# Side-chain replacements in an antibody Fv directed at a DUF5666 protein

The target was a DUF5666 domain-containing protein from Pseudomonadota, possibly a single domain of it, and the binder was an antibody Fv.

Target sequence: MSNRLTMGVALAMVVGLALHTSAGFGQNVIEGTVAGTKLTRCTFKPGGCEGTLILETQGEGKIARITINVPLGTPIKKGDEDVYLPTLNGKAVSIVHITERGEKIAKSIEVRTVKP

Starting Fv: VH: EVQLQESGPSLVKPSQTLSLTCSVTGDSSESVFWSWIRKFPGNKLEYMGYITVNGITVYHPSLKSRISITRDTSKNQYYLQLNSVTTEDTATYYCASETLGVWGAGTTVTVSS VL: DIVLTQSPATLSVTPGDSVSLSCRASQSVEIFLHWYQQKSHESPRLLIKYASTLLSGIPSRFSGSGSGTDFTLSINSVETEDFGMYFCQQSNDDPITFGGGTKLEIK

Predicted structure:
Amino acid sequence: MSNRLTMGVALAMVVGLALHTSAGFGQNVIEGTVAGTKLTRCTFKPGGCEGTLILETQGEGKIARITINVPLGTPIKKGDEDVYLPTLNGKAVSIVHITERGEKIAKSIEVRTVKP
Amino acid sequence: EVQLQESGPSLVKPSQTLSLTCSVTGDSSESVFWSWIRKFPGNKLEYMGYITVNGITVYHPSLKSRISITRDTSKNQYYLQLNSVTTEDTATYYCASETLGVWGAGTTVTVSS
Amino acid sequence: DIVLTQSPATLSVTPGDSVSLSCRASQSVEIFLHWYQQKSHESPRLLIKYASTLLSGIPSRFSGSGSGTDFTLSINSVETEDFGMYFCQQSNDDPITFGGGTKLEIK
Repeated sequence: MSNRLTMGVALAMVVGLALHTSAGFGQNVIEGTVAGTKLTRCTFKPGGCEGTLILETQGEGKIARITINVPLGTPIKKGDEDVYLPTLNGKAVSIVHITERGEKIAKSIEVRTVKP
Repeated sequence: EVQLQESGPSLVKPSQTLSLTCSVTGDSSESVFWSWIRKFPGNKLEYMGYITVNGITVYHPSLKSRISITRDTSKNQYYLQLNSVTTEDTATYYCASETLGVWGAGTTVTVSS
Repeated sequence: DIVLTQSPATLSVTPGDSVSLSCRASQSVEIFLHWYQQKSHESPRLLIKYASTLLSGIPSRFSGSGSGTDFTLSINSVETEDFGMYFCQQSNDDPITFGGGTKLEIK
């Protein structure tokens, strides 16, 4: 019966948001595929490329595009490796973000490995 | 994996323009910074400048008036031009992908009359 | 420009010795200090990034330490293939700069 799976998924969605997304106060986790990036500055330091990214997400069977600001110094990881914002194009990612004045601001980005 | 190879003249006369090509093979999709570095006689290294995947260039201030780094993404090639060379520009020139930690084999350029 | 001063300029050792190479920055580069090896007739090879992170494929006898202005590359039990030039490089500030190098040679 799917009630336990639905309770587990709904409880894991709510409890999973509380348990799996309990990063910090005012922070949310969003996952999706990066549809594009725009750069304003690049340096060699970790998180040294700043700009914006467009995230494609699925929610309730809908695809949405969300612009997320990526400030200089935002940690971007692929496993244990620091990578730069423009390498994210086409990649599946998990983003910890906050919302300030209607703008989403990344606090960290993790590349998720997707095998074809 | 990525491989880089420099090409161009080995001898250039003073006051001429030094032009070098960096040819890239293999999967370079993770590369963000494409750099030119040179090694002078006496083992001194100078980071000349770089171009990003989006075309932003940054040059060493001492070279800013005479350096140009450009790219042709359709050929997967990166170019160095250094104008008005002198004998002090004699060096081994390398291209590199800093994000992949890969350097070309280098090409030695002598500036002599 | 941030000046990186490497010492000693030359280090003569016997295989099996353990050595430390110094890099001092004229101002803080935080952890944005990297180490390269260049053997005769080869291009530079990145060994360590961000002061202490060993790159994949680099032997574990290499290690790096330090932050701010003082950095050390250590080689435990030098092997014959380790002889060559070692350079530090900072990426904290533009322009990116290199140290003058340390030559590791056989005694």

The site comprised strand residues T37 to C42, loop residues T43 to P46 and C49, and a second stretch contributing Y84, P86, T87 and K91. Target residues carry no prefix, whereas H: and L: mark the heavy and light chains, each numbered sequentially. All structures and changes in binding came from computation, not experiment. Each round was compared with the reference, the best design up to that point.

## Round 1: H:V32A + H:Y50W

Applied to the starting design, H:V32A + H:Y50W was predicted to be binding-neutral and was not retained. In CDR-H1, alanine kept the contact with Y84 but lost P86. In CDR-H2, tryptophan gave up the tyrosine's hydrogen bond to the C42 backbone but lay against C42, T43 and F44, while H:T52 reached L39. The added packing may have offset the losses.

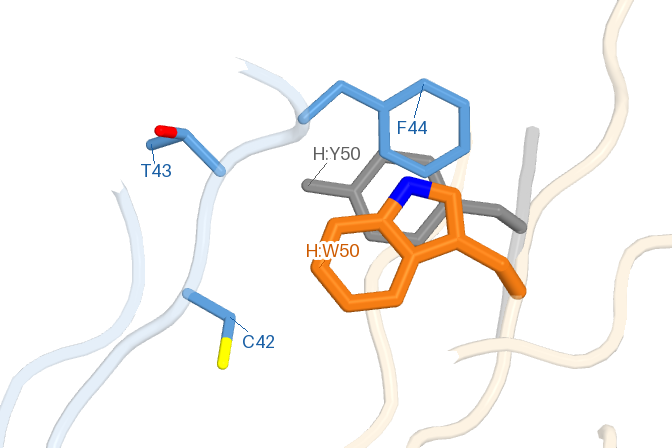
H:Y50W beside C42, T43 and F44, with the old side chain in gray, the new in orange and the target's residues in blue. The close-ups each come from a single predicted structure, whose polar contacts are dashed; the text goes by what most predictions agree on, which may be fewer bonds.

## Round 2: H:N54D

Once H:N54D was made, the modelled interaction was strengthened, and this design became the reference. Like asparagine, the CDR-H2 aspartate rested against L39, but it also formed a hydrogen bond to that residue's backbone. A carboxylate is a good acceptor for a backbone NH, which plausibly explains the gain.

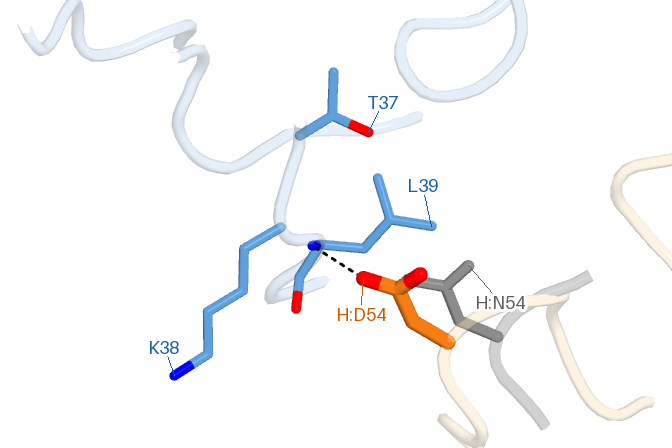
H:N54D with T37, K38 and L39.

## Round 3: H:V32L + L:I96F

Introduced together, H:V32L + L:I96F severely compromised the predicted affinity and were discarded. H:V32 had contacted Y84 and P86, and L:I96 in CDR-L3 had contacted F44. The variant could not be placed reliably on the target, so its contacts were unknown. Either larger side chain may have crowded the interface.

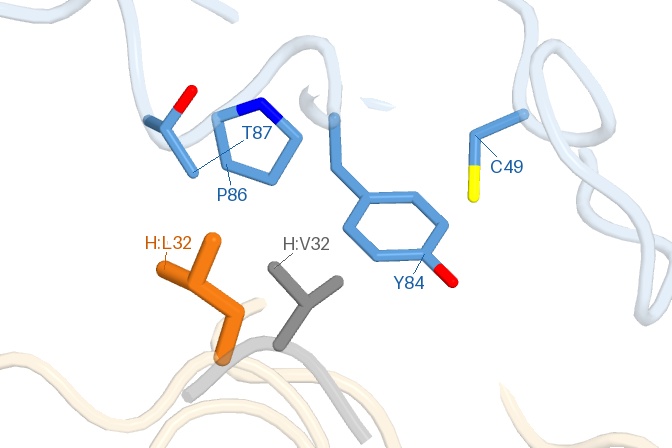
H:V32L with C49, Y84, P86 and T87.

## Round 4: H:I56L

With H:I56L, the binder was expected to grip the target about as well as before, and the reference stood. Both isomers lay along L39, T40 and R41, suggesting that this CDR-H2 position accepted either shape. H:F33 lost its contact with T43 at no evident cost.

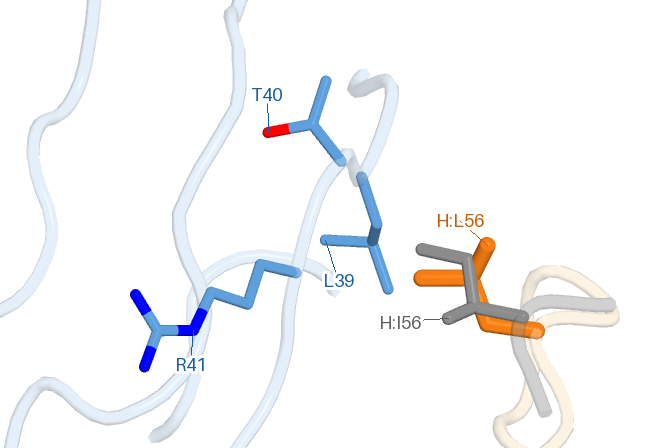
H:I56L against L39, T40 and R41.

## Round 5: H:F33I + L:I96T

Applied to the reference, H:F33I + L:I96T disfavored predicted binding and was dropped. The CDR-H1 phenylalanine had spanned C42, T43, F44, C49 and Y84, whereas isoleucine reached only F44. Threonine still met F44, though with a smaller, more polar side chain. New hydrogen bonds from L:S91 to the F44 backbone and from the L:N92 backbone to K45 apparently could not make up for the lost nonpolar contact.

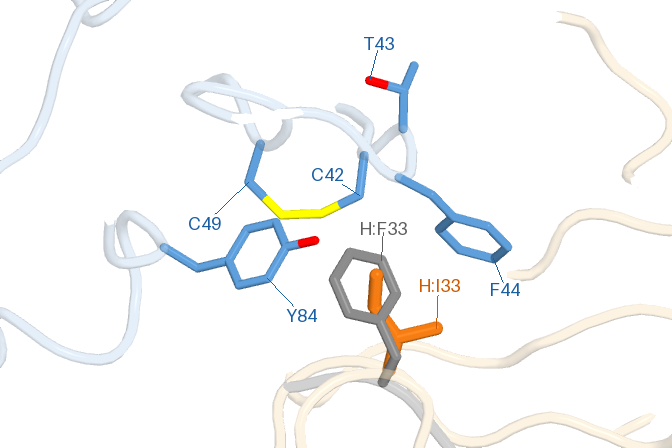
H:F33I among C42, T43, F44, C49 and Y84.

## Round 6: H:F33I + H:T52Y

Once H:F33I + H:T52Y was introduced, the computed interaction was badly undermined, and the pair was rejected. Isoleucine retained only F44 and Y84. Tyrosine extended the threonine's C42 contact to T43 and C49 and hydrogen-bonded to the backbone of T43 and F44. However, H:D54 lost its bond to L39, and H:I56 left T40, suggesting that CDR-H2 had been displaced.

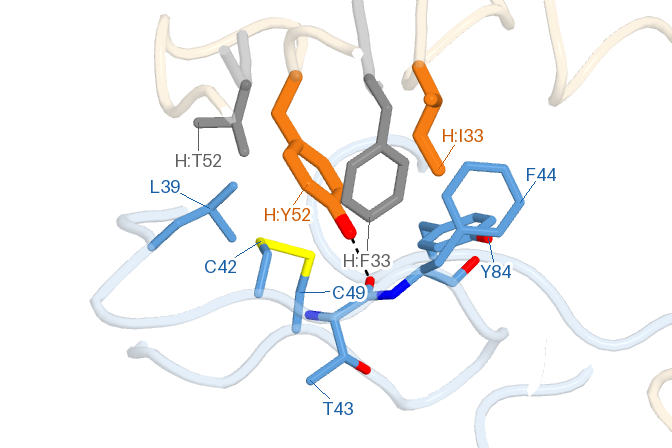
H:F33I + H:T52Y with L39, C42, T43, F44, C49 and Y84.

## Round 7: L:Y50V

Introduced alone, L:Y50V lowered the predicted affinity and was not kept. The CDR-L2 tyrosine had rested on P46, whereas valine, probably too short, made no persistent contact with the target. A new salt bridge between L:E30 and K45 did not compensate.

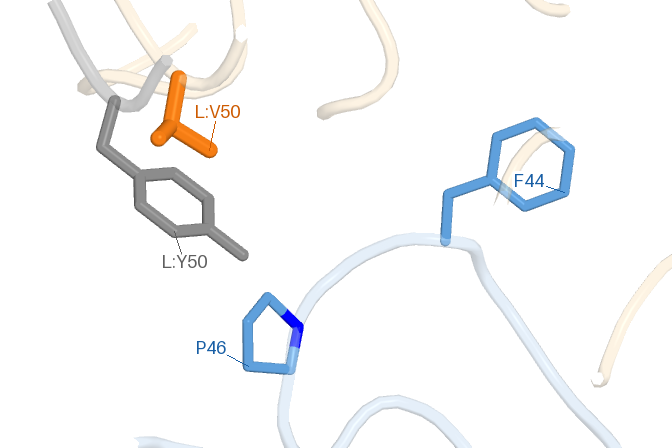
L:Y50V near F44 and P46.

## Round 8: H:E30D + H:S31V

With H:E30D + H:S31V, the binder gripped the target better in the model and became the reference. The contacts did not explain this. Glutamate had formed a salt bridge with K91, while the shorter aspartate only grazed T87 and K91. Neither serine nor valine at H:31 engaged the target consistently, and the contributions of the two CDR-H1 replacements could not be separated.

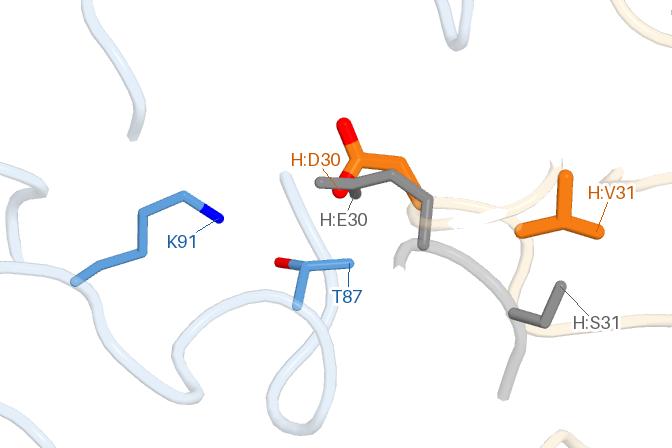
H:E30D + H:S31V near T87 and K91.

## Round 9: H:E98G + L:Y50Q

Applied to this reference, H:E98G + L:Y50Q favored predicted binding and was carried forward. Before and after, H:98 in CDR-H3 only brushed F44, and L:50 only brushed P46. Removing a charge beside the F44 ring may have eased its burial, although the contacts showed no cause.

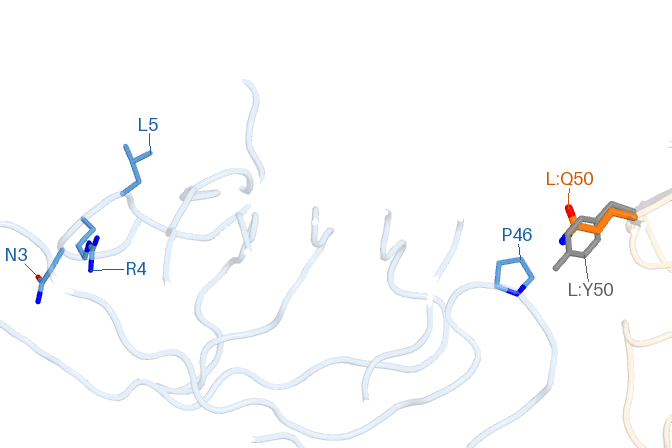
L:Y50Q with N3, R4, L5 and P46.

## Round 10: L:Q50Y + L:I96V

Once L:Q50Y + L:I96V was made, the modelled interaction was preserved, leaving the reference in place. The restored tyrosine approached P46 as lightly as glutamine had. Valine, smaller than isoleucine but still nonpolar, maintained the contact with F44.

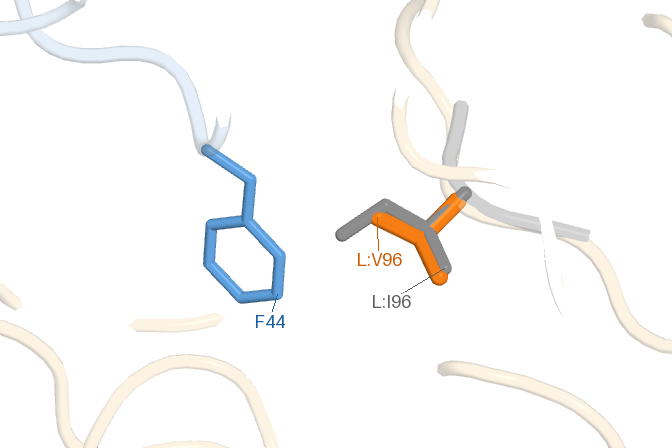
L:I96V beside F44.

## Round 11: L:Q50Y

Introduced by itself, L:Q50Y conserved the predicted affinity and was not adopted. Both residues made marginal contact with P46. Their equivalence suggested that the gain in round 9 owed more to H:E98G, and that L:I96V had been tolerated in round 10.

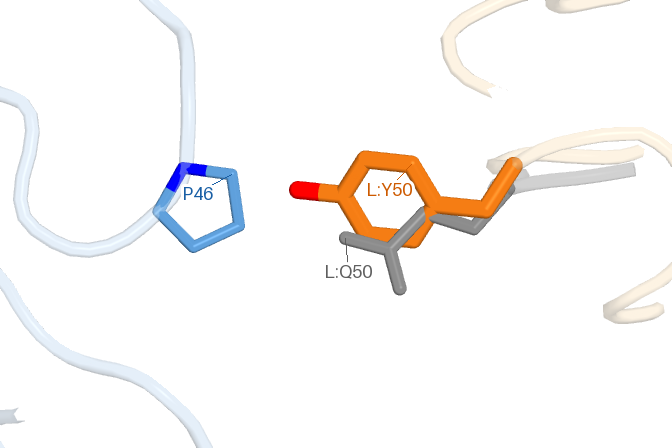
L:Q50Y beside P46.

## Round 12: H:T52F + H:D54L

With H:T52F + H:D54L, the computed grip on the target was far weaker, and the variant was discarded. Phenylalanine still touched C42 and leucine L39, but leucine could not reproduce the aspartate's hydrogen bond. H:F33 also lost C42, H:Y50 its bond to the C42 backbone, and H:V53 its contact with P86. As in round 6, a ring at H:52 may have unseated the loop, though it was never tested alone.

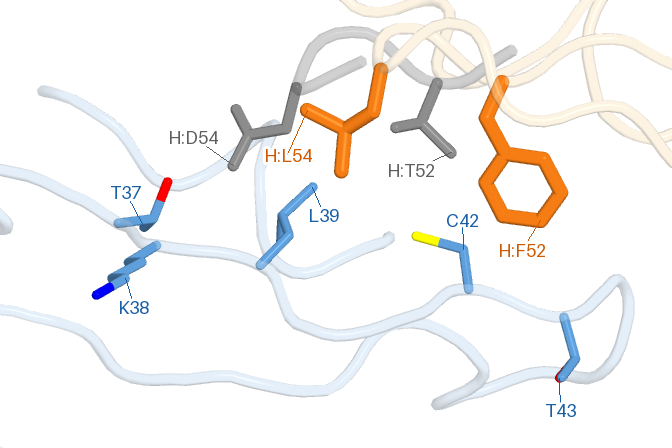
H:T52F + H:D54L with T37, K38, L39, C42 and T43.

## Round 13: H:I56L + L:D94E

Applied to the reference, H:I56L + L:D94E was binding-neutral in the prediction and was not retained. Leucine contacted R41 and C42 in place of L39 and T40. In CDR-L3, aspartate had skimmed T43, and the longer glutamate skimmed C42 as well, remaining peripheral.

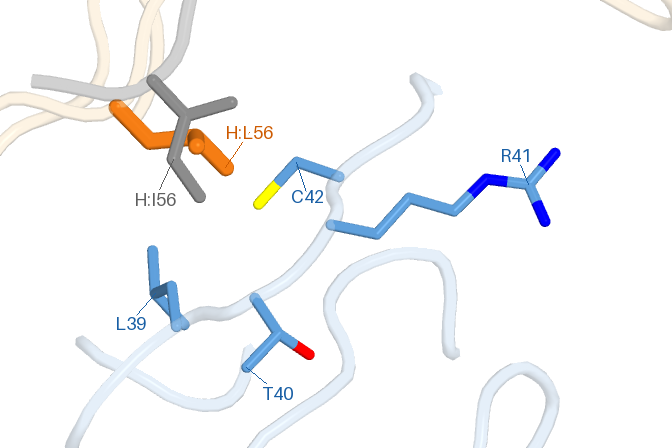
H:I56L along L39, T40, R41 and C42.

## Round 14: H:Y50F + L:D94S

Once H:Y50F + L:D94S was made, the predicted interaction was sharply undermined, and the pair was rejected. Phenylalanine kept C42 and F44 and added T43, but lacked the hydroxyl that bonded to the C42 backbone. Serine lost the aspartate's faint contact with T43. The missing bond was a plausible but incomplete explanation, since the tryptophan variant of round 1 had lost it without a net penalty, and L:D94S was not tested separately.

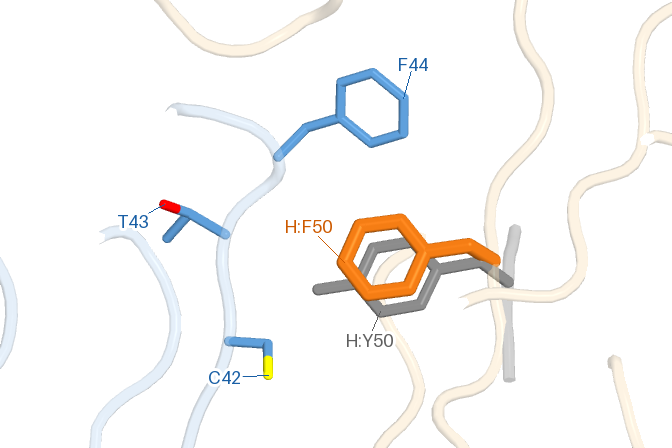
H:Y50F beside C42, T43 and F44.

## Round 15: H:I56L

Introduced alone into the current reference, H:I56L left the expected affinity essentially unchanged and was not kept. Contact again moved from L39 and T40 to R41 and C42, apparently an even exchange along the strand.

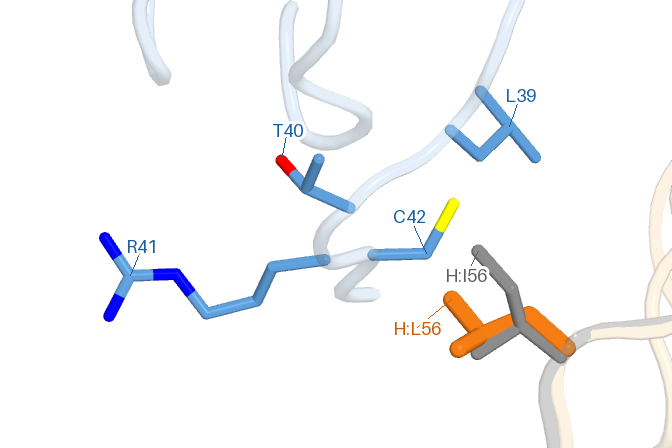
H:I56L with L39, T40, R41 and C42, the old binder being superposed on the new pose.

## The best design and the preferences of the site

The best design was that of round 9, carrying H:E30D + H:S31V + H:N54D + H:E98G + L:Y50Q. It was predicted to bind far better than the starting Fv, with a confidently modelled interface.

Final Fv: VH: EVQLQESGPSLVKPSQTLSLTCSVTGDSSDVVFWSWIRKFPGNKLEYMGYITVDGITVYHPSLKSRISITRDTSKNQYYLQLNSVTTEDTATYYCASGTLGVWGAGTTVTVSS VL: DIVLTQSPATLSVTPGDSVSLSCRASQSVEIFLHWYQQKSHESPRLLIKQASTLLSGIPSRFSGSGSGTDFTLSINSVETEDFGMYFCQQSNDDPITFGGGTKLEIK

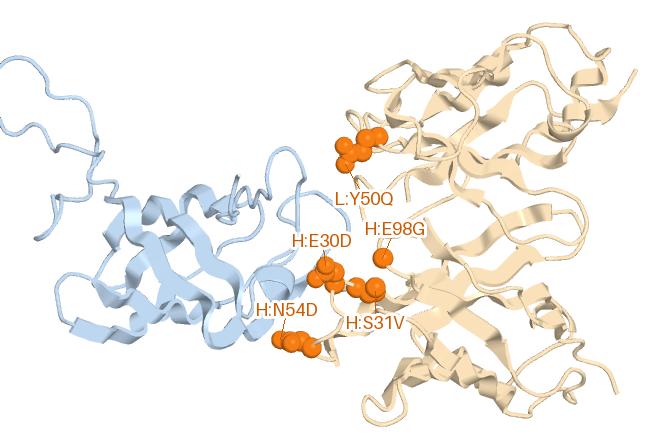
The final complex, with the target in pale blue, the binder in pale orange and side chains differing from the start as orange spheres.

The predictions favored a largely nonpolar enclosure for F44, built from H:F33, H:Y47, H:Y50, H:T99, H:L100, L:S91 and L:I96. Within it, they favored an aromatic ring at H:33, tyrosine at H:50 to bond with the C42 backbone, and isoleucine or valine at L:96. Nearby, glycine appeared preferable to glutamate at H:98.

Along the strand, they favored compact threonine at H:52, aspartate at H:54 for the L39 backbone, and isoleucine or leucine at H:56. H:V32 covered Y84 and P86, with H:V53 also meeting P86. L:E30, L:F32 and L:N92 held K45, while L:50 accepted tyrosine or glutamine near P46. The K91 salt bridge appeared dispensable.

The predictions argued against valine at L:50. Less certainly, because these were tested only in pairs, they argued against rings at H:52, isoleucine at H:33, leucine at H:54, and the combinations H:V32L + L:I96F and H:Y50F + L:D94S.